Nanobody swaps against translation initiation factor eIF-1

Target, eukaryotic translation initiation factor eIF-1: MSIENLKSFDPFADTGDDETATSNYIHIRIQQRNGRKTLTTVQGVPEEYDLKRILKVLKKDFACNGNIVKDPEMGEIIQLQGDQRAKVCEFMISQLGLQKKNIKIHGF

Starting nanobody: QVQLQESGGGLVQPGGSLRLSCAASGFTFSNHPMNWVRQAPEKGLEWVSAILAGTGSTYYKDSVKGRFTVSRDNAKNTLYLQMNSLKPEDAAQYYCAKDGFFLKKPYGYRGQGTQVTVSS

A model of the two together, with the target as the first chain:
Amino acid sequence: MSIENLKSFDPFADTGDDETATSNYIHIRIQQRNGRKTLTTVQGVPEEYDLKRILKVLKKDFACNGNIVKDPEMGEIIQLQGDQRAKVCEFMISQLGLQKKNIKIHGF
Amino acid sequence: QVQLQESGGGLVQPGGSLRLSCAASGFTFSNHPMNWVRQAPEKGLEWVSAILAGTGSTYYKDSVKGRFTVSRDNAKNTLYLQMNSLKPEDAAQYYCAKDGFFLKKPYGYRGQGTQVTVSS
């Protein structure tokens, strides 16, 4: 009889995004487009929010270009020119009242 | 409980000015974006202006830009709207609204309003 079948799980196994993939987090990511431009994407903003109004404010306050892209599986995604990850996170907490624990910033 | 009390409305001639005030209580005023919205007879609720928390950035409906100025006094928990060069189309019940600027279903937290009438 093997005792390893009774092994308890690590109670601190709240690590990595893959273990919480079913969570409704807001994901802030960075990506490099062809031609070396940096793009910030924001995915998973709760459905009650008006993303067009949010985008208008972000473009003005961050002095950057931006767009909203519809993805059949991921829904509406905000795209901003440049690395705006820290600014977006701060905006969501201070202006939208969202909690930092529900926001994941990817790519450092 | 969130409480919002608008005041400062009245009758004014075209080209005149009014200053609206909104006294707020029941929440940490300085932490919340605030809005002015209005409703004219036979029309739906119309967003007029917003002022953000923190930065204090201001936003206006195009038709009032340059004529209206929104401001806030966080020490007095008071939101203001200075309305200059008033036009007949500005006549409406004006409401102060807590949050909602970024929501699809806006302005659930608003006061009873104050009436602005513009007539010769």
């Amino acid at each position: 009889m093997s005792i390893e079948n009774l092994k308890s799980f690590d109670p601190f196994a709240d690590t990595g995004d893959d273990e919480t993939a079913t969570s409704n987090y807001i994901h802030i990511r960075i990506q490099q487009r062809n031609g070396r431009k940096t793009l910030t994407t924001v995915q998973g903003v709760p459905e009650e929010y008006d993303l067009k109004r949010i985008l208008k404010v972000l473009k003005k306050d961050f002095a950057c270009n931006g767009n909203i892209v519809k993805d059949p599986e991921m829904g509406e995604i905000i795209q901003l020119q440049g690395d705006q990850r820290a600014k977006v996170c701060e905006f969501m907490i201070s202006q939208l009242g969202l909690q930092k624990k529900n926001i994941k910033i990817h790519g450092f | 409980q969130v409480q919002l009390q608008e005041s400062g409305g009245g009758l004014v001639q075209p080209g005149g000015s009014l200053r609206l005030s909104c006294a707020a209580s029941g929440f940490t005023f300085s932490n919340h974006p605030m809005n002015w919205v209005r409703q004219a007879p036979e029309k739906g609720l119309e967003w007029v202006s917003a002022i953000l928390a923190g930065t204090g950035s201001t936003y206006y409906k195009d038709s009032v830009k340059g004529r209206f100025t929104v401001s806030r006094d966080n020490a007095k928990n008071t939101l203001y709207l200075q309305m200059n060069s008033l036009k007949p189309e500005d006549a409406a019940q004006y409401y102060c609204a807590k949050d909602g600027f970024f929501l699809k279903k806006p302005y659930g937290y608003r006061g009873q309003g104050t009436q602005v009438t513009v007539s010769s």

The target site comprises a loop (Glu47, Glu48, Tyr49, Asp50) and two helical stretches (Arg53, Ile54, Lys56, Val57, Lys60, Asp61; Phe91, Ser94, Gln95, Leu96). Numbering is sequential along each chain, without an antibody scheme. All structures and outcomes here are computed, and none has been checked by experiment.

At the start, binder CDR3 residues Phe101 to Lys104 lie along the target loop and adjoining helical surface. In CDR2, Leu52 and Ala53 meet target Gln95, while Thr58 and Tyr59 together cover target Val57, Lys60 and Asp61. Each candidate carries swaps in the binder and is compared with the working design, the best so far.

Phe101Met/Phe102Leu is assessed first, and its predicted binding is far weaker than the working design's. Binder Phe101 rests against target Arg53 and Val57, and Phe102 against those plus Ile54, Phe91 and Leu96. The candidate cannot be placed reliably. Flexible aliphatic chains seem poor substitutes for these rings, though the paired swaps obscure which matters more.

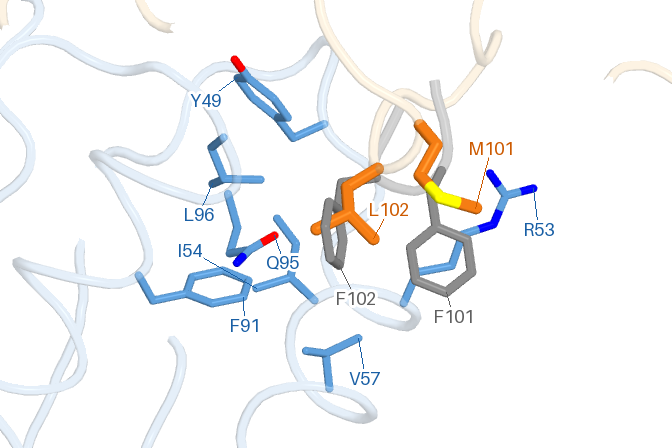
Phe101Met/Phe102Leu, with old side chains gray, new ones orange and target residues, including Arg53, Val57 and Phe91, blue. Dashes in these pictures mark polar contacts in a single prediction; the discussion ignores those that don't recur across predictions.

For Ala53Tyr/Leu103Val, predicted affinity reads about flat. Binder position 53 trades a backbone hydrogen bond to target Gln95 for packing against Ser94. Binder Val103 keeps leucine's contact with target Tyr49 but loses Glu48. Both swaps may be harmless, or they may cancel, and neither is kept.

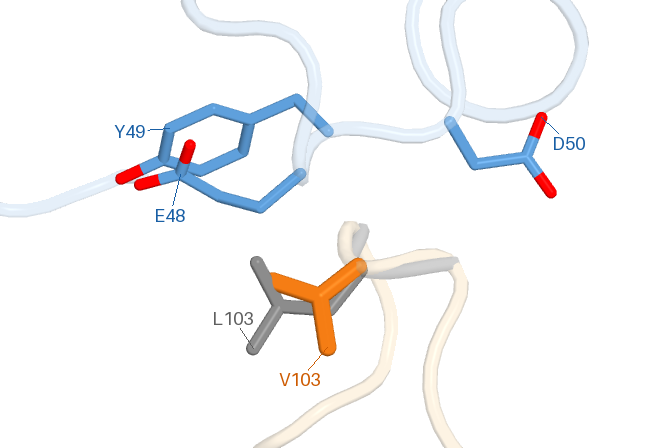
Leu103Val beside target Glu48, Tyr49 and Asp50.

All told, Phe101Gly is predicted to bind far more weakly. Glycine removes the ring that covers target Arg53 and Val57, and no dependable pose emerges. Lost packing and a floppier CDR3 are both plausible causes.

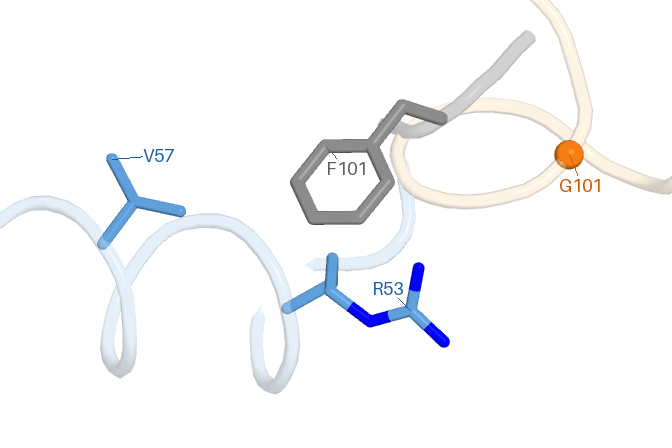
Phe101Gly laid onto the earlier design's pose, with target Arg53 and Val57.

In the model, Ala53Arg leaves the binder about as sticky as before. Alanine's backbone bond to target Gln95 gives way to a hydrogen bond with the Ser94 backbone and packing against both residues. The exchange appears even, so alanine stays.

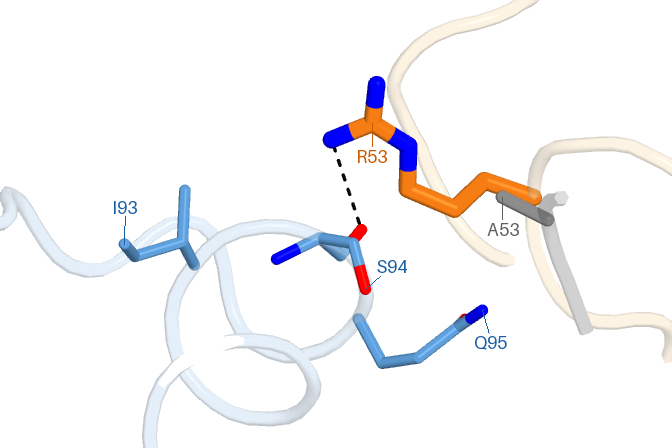
Ala53Arg beside target Ile93, Ser94 and Gln95.

Versus the working design, Lys104Ser is predicted to be about as good a binder. Serine loses lysine's hydrogen bond to the target Glu47 backbone and its packing along Glu48, Tyr49 and Asp50, but keeps the backbone-to-backbone bond with Glu48. The positive charge thus seems dispensable even beside this acidic loop. With nothing gained, lysine stays.

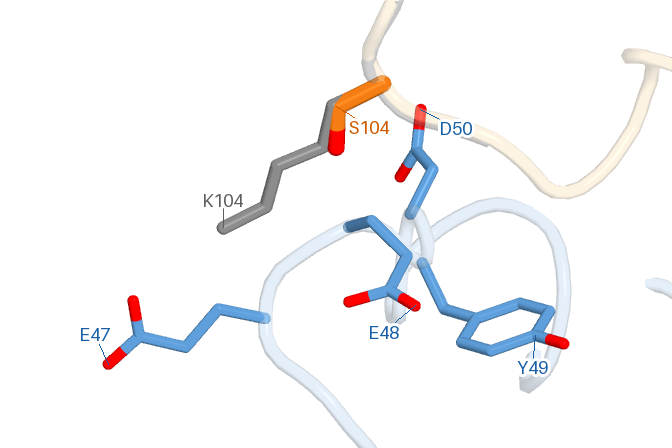
Lys104Ser along target Glu47 to Asp50.

Gly54Tyr is assessed next, and its predicted binding is stronger than the working design's. This CDR2 glycine has no lasting target contact, whereas tyrosine lies against target Ser94. Added contact surface or a less flexible backbone may explain the gain, which comes despite binder Lys65 now sitting near the likewise positive target Lys56. The swap is carried forward.

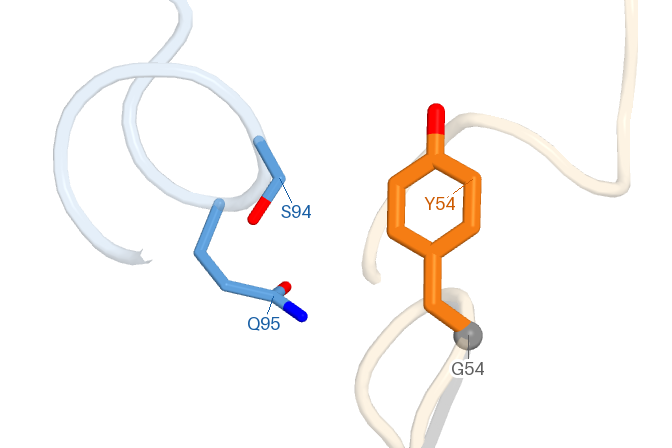
Gly54Tyr near target Ser94 and Gln95, with the old binder laid onto the new pose.

For Leu52Phe, predicted affinity reads sharply down. Leucine leans on target Gln95, and phenylalanine reaches Ser94 too, but the pose moves. Binder Ala53 loses its bond to target Gln95, and binder Tyr59 leaves target Val57. A new backbone bond from binder Leu103 to target Arg53 and separation of the two lysines do not compensate. The ring is probably too bulky for the original seating.

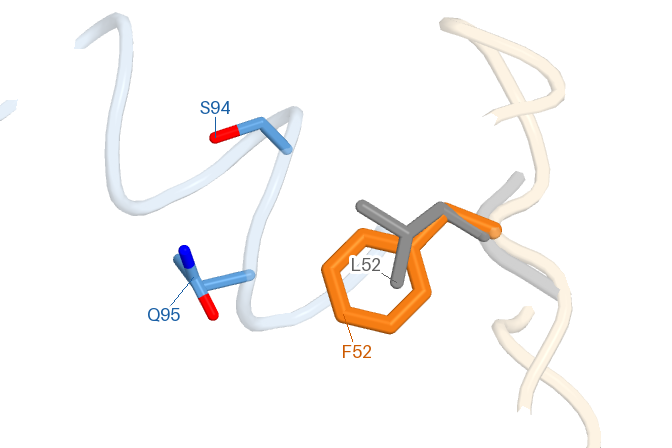
Leu52Phe near target Ser94 and Gln95, with the old binder laid onto the new pose.

All told, Leu103Tyr is predicted to bind more weakly. Both side chains lie against target Glu48 and Tyr49, so the local contacts explain little. Elsewhere the lysine pair separates, but binder Ala53 loses its backbone bond to target Gln95, possibly because the larger ring nudges the binder.

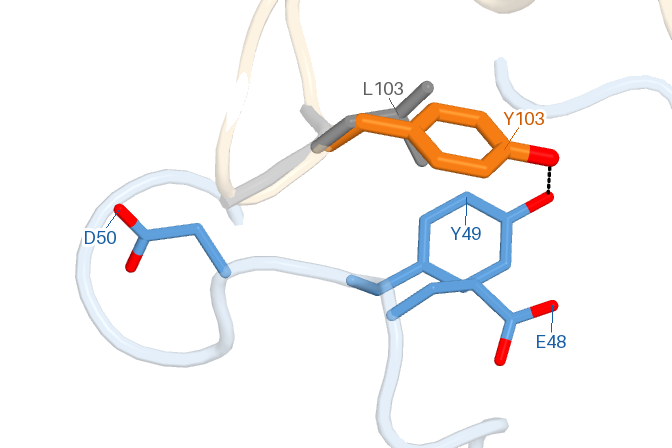
Leu103Tyr beside target Glu48, Tyr49 and Asp50.

In the model, Phe102Val makes the binder far less sticky. Valine keeps the backbone bond with target Asp50 and the contacts with Arg53 and Ile54, and adds Tyr49, but it misses Val57, Phe91 and Leu96. It appears too short to span this hydrophobic patch.

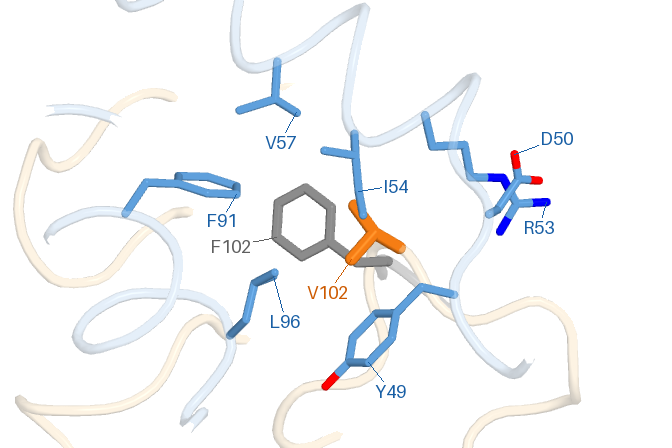
Phe102Val among target residues including Ile54, Val57, Phe91 and Leu96.

Versus the working design, Thr58Val/Leu103Pro is predicted to be much the weaker binder. Beforehand, binder Thr58 only grazes target Lys60, and binder Leu103 rests on target Glu48 and Tyr49. Afterwards there is no trustworthy pose. Proline may distort a stretch whose flanking residues bond to the target backbone, but its effect is not isolated.

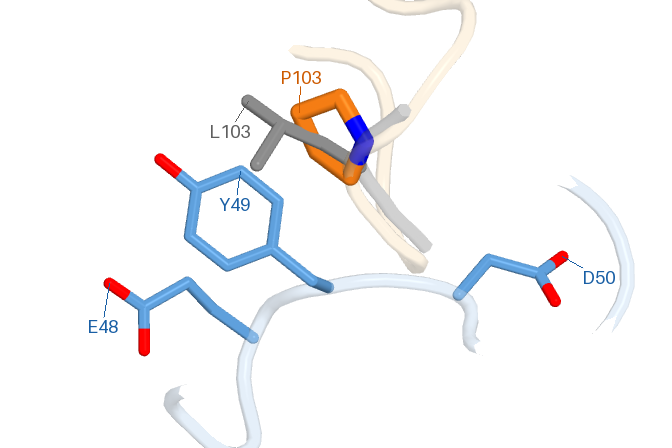
Leu103Pro beside target Glu48, Tyr49 and Asp50.

The candidate assessed here is Phe102Val/Leu103His, and its predicted binding is far weaker. It replaces the binder's contacts with both the hydrophobic patch and target Tyr49, and finds no reliable placement. Phe102Val is already very costly alone, so histidine's share is unknown.

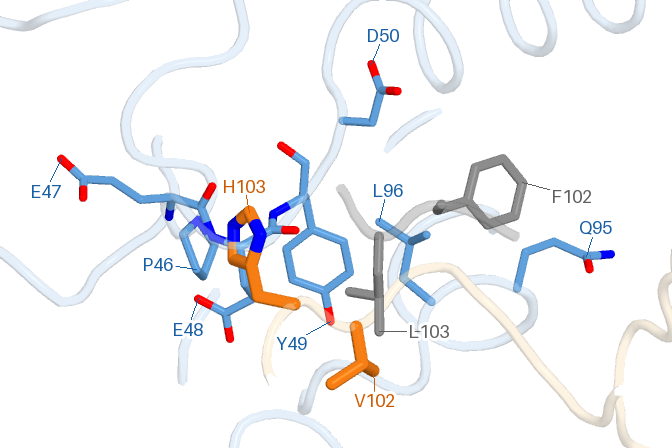
Phe102Val/Leu103His laid onto the earlier design's pose, with target Pro46 to Asp50, Gln95 and Leu96.

For Asn31Ser/Pro33Thr, predicted affinity reads up. In CDR1, position 31 loses a faint touch on target Ser94, and position 33 still just brushes target Gln95. Farther off, binder Tyr107 gains a hydrogen bond to target Arg53, suggesting an indirect benefit through loop arrangement. Neither swap can be credited alone, and both join the working design.

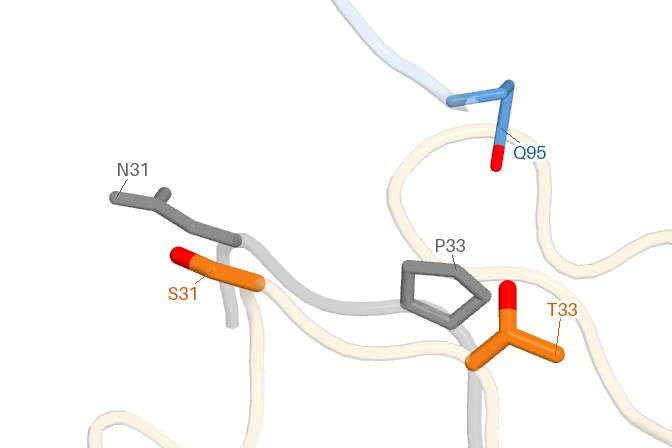
Asn31Ser/Pro33Thr with target Gln95.

All told, His32Tyr is predicted to bind more weakly. Neither residue at this CDR1 position holds a steady contact with the target, so the contacts leave the loss unexplained.

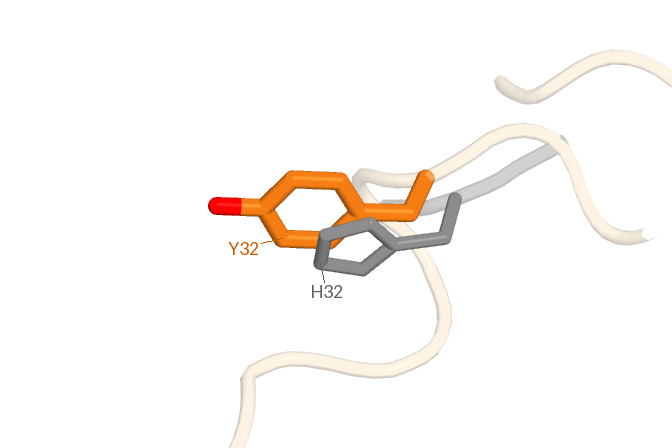
His32Tyr, with no target residue close enough to draw.

In the model, Phe102Leu makes the binder much less sticky. Leucine retains the backbone bond with target Asp50 and touches Ile54, Phe91 and Leu96, but exchanges Val57 for Arg53. Binder Leu52 also stops packing against target Gln95. Hydrophobicity alone seems insufficient here, and a broad, flat ring probably fills the patch better.

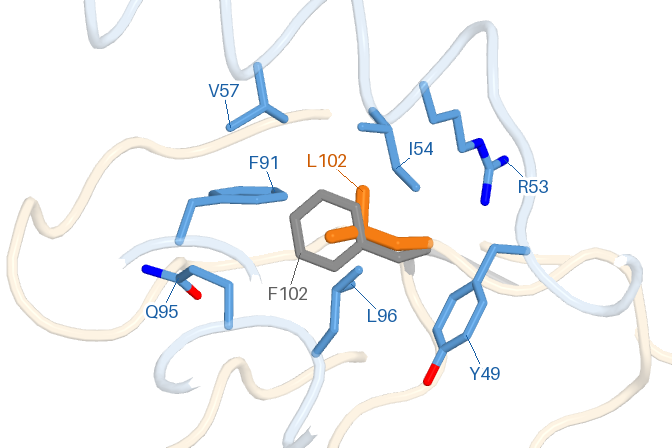
Phe102Leu among target residues including Arg53, Ile54, Val57 and Phe91.

Versus the working design, Ala53Leu/Tyr54Leu is predicted to bind about equally well. Binder position 53 loses its bond to target Gln95, and position 54 goes from packing against target Ser94 to skimming Ser94 and Gln95. Binder Leu52 shifts from target Gln95 to Val57, which may compensate. Tyrosine is apparently not the only workable choice at 54, but the pair is not kept.

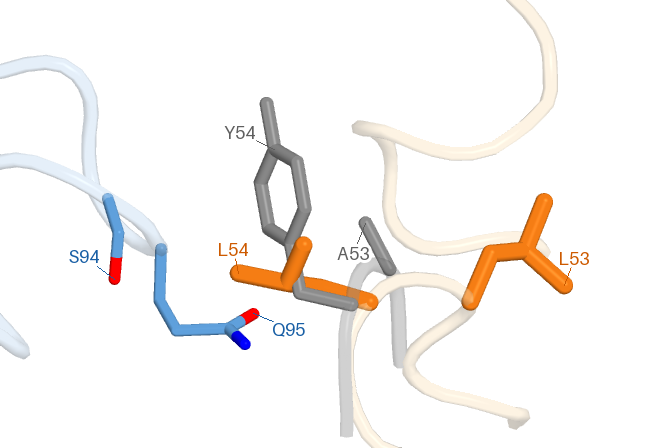
Ala53Leu/Tyr54Leu beside target Ser94 and Gln95.

Pro106Gly is assessed next, and its predicted binding is stronger than the working design's. Neither residue at this CDR3 position steadily touches the target, and binder Leu52 loses its packing against target Gln95, so the contacts do not explain the gain. Glycine may let the loop settle more comfortably. The swap is carried forward.

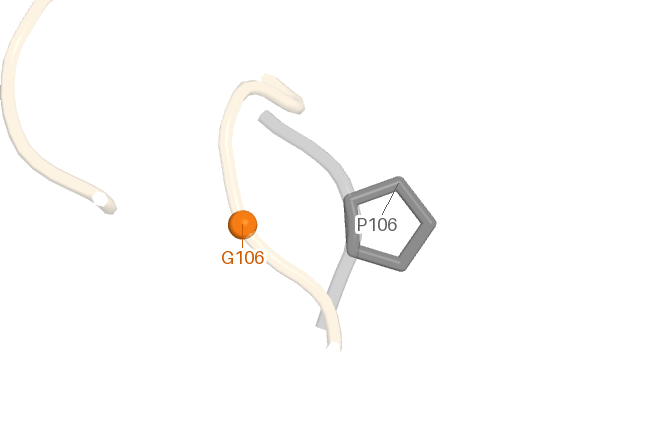
Pro106Gly, with the old binder laid onto the new pose and no target residue close enough to draw.

For Phe102Tyr, predicted affinity reads about flat. The ring keeps its contacts with target Ile54, Val57, Phe91 and Leu96, and the backbone bond with Asp50 holds. Tyrosine adds packing and a hydrogen bond to target Gln95, while binder Tyr59 picks up target Lys56. The cost of stripping water from the hydroxyl may offset these additions. Phenylalanine stays.

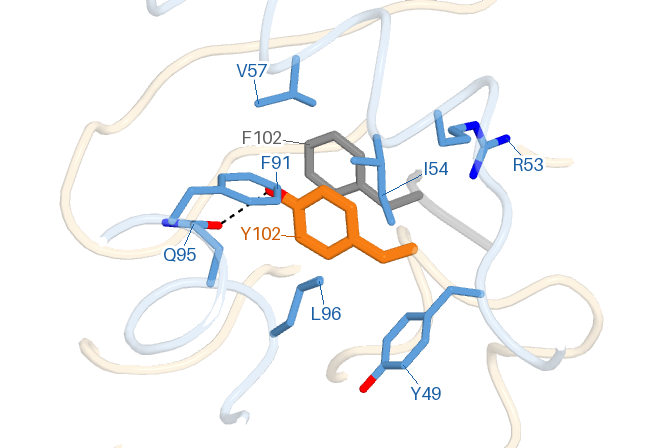
Phe102Tyr among target residues including Ile54, Phe91, Gln95 and Leu96.

All told, Leu52Pro/Thr58Ser is predicted to bind far more weakly. Binder Leu52 lightly touches target Val57, Asp61 and Gln95, whereas proline brushes only Gln95. Binder Ser58 preserves the backbone bond to target Lys60. Binder Tyr54 moves from target Ser94 to Gln95, and binder Phe102 gains target Arg53. Proline may reshape CDR2, though the swaps are not tested separately.

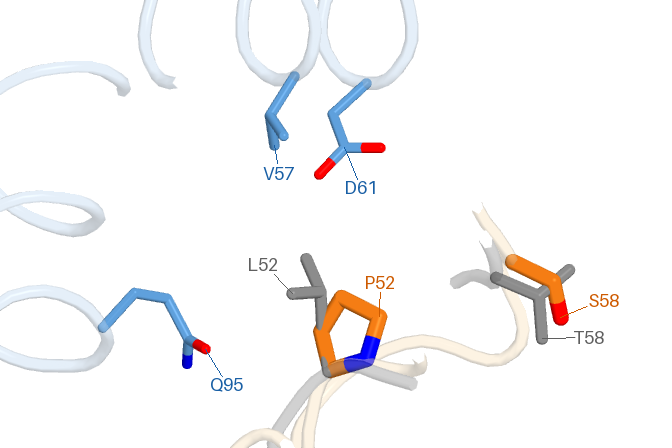
Leu52Pro/Thr58Ser with target Val57, Asp61 and Gln95.

The best design overall is Asn31Ser/Pro33Thr/Gly54Tyr/Pro106Gly. It is predicted to bind far better than the start, with a confidently modelled interface.

Final sequence: QVQLQESGGGLVQPGGSLRLSCAASGFTFSSHTMNWVRQAPEKGLEWVSAILAYTGSTYYKDSVKGRFTVSRDNAKNTLYLQMNSLKPEDAAQYYCAKDGFFLKKGYGYRGQGTQVTVSS

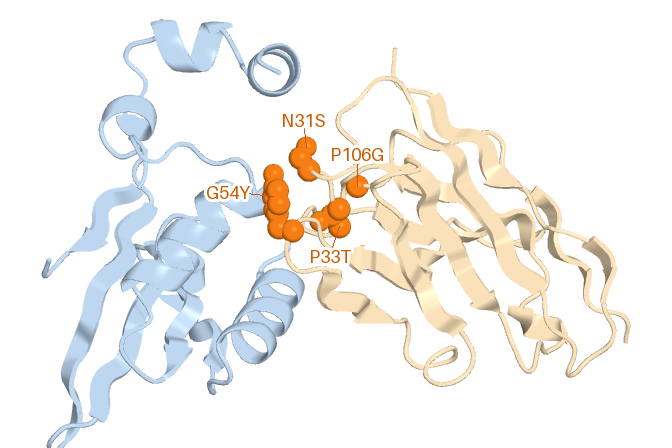
The whole final complex, target pale blue and binder pale orange, with side chains that differ from the start as orange spheres.

Against this target, the predictions favor an aromatic ring, phenylalanine or tyrosine, at binder position 102 to cover target Ile54, Val57, Phe91 and Leu96, with binder Phe101 against target Arg53. Binder positions 102 and 104 pair through their backbones with target Asp50 and Glu48. Lysine or serine serves at 104, and a modest aliphatic residue at 103 suits target Tyr49.

In CDR2, they favor leucine at 52 and tyrosine over glycine at 54, although leucine serves there alongside Ala53Leu, and position 53 is tolerant. Binder Ser57, Thr58 and Tyr59 hold the target helix at Val57, Lys60 and Asp61, while binder Trp47 and Tyr107 meet target Arg53. Away from the main contacts, they favor binder Ser31 with Thr33, histidine at 32 and glycine at 106. They argue against removing the ring at 101 or 102, adding one at 52 or 103, and, less certainly, placing proline at 52 or 103.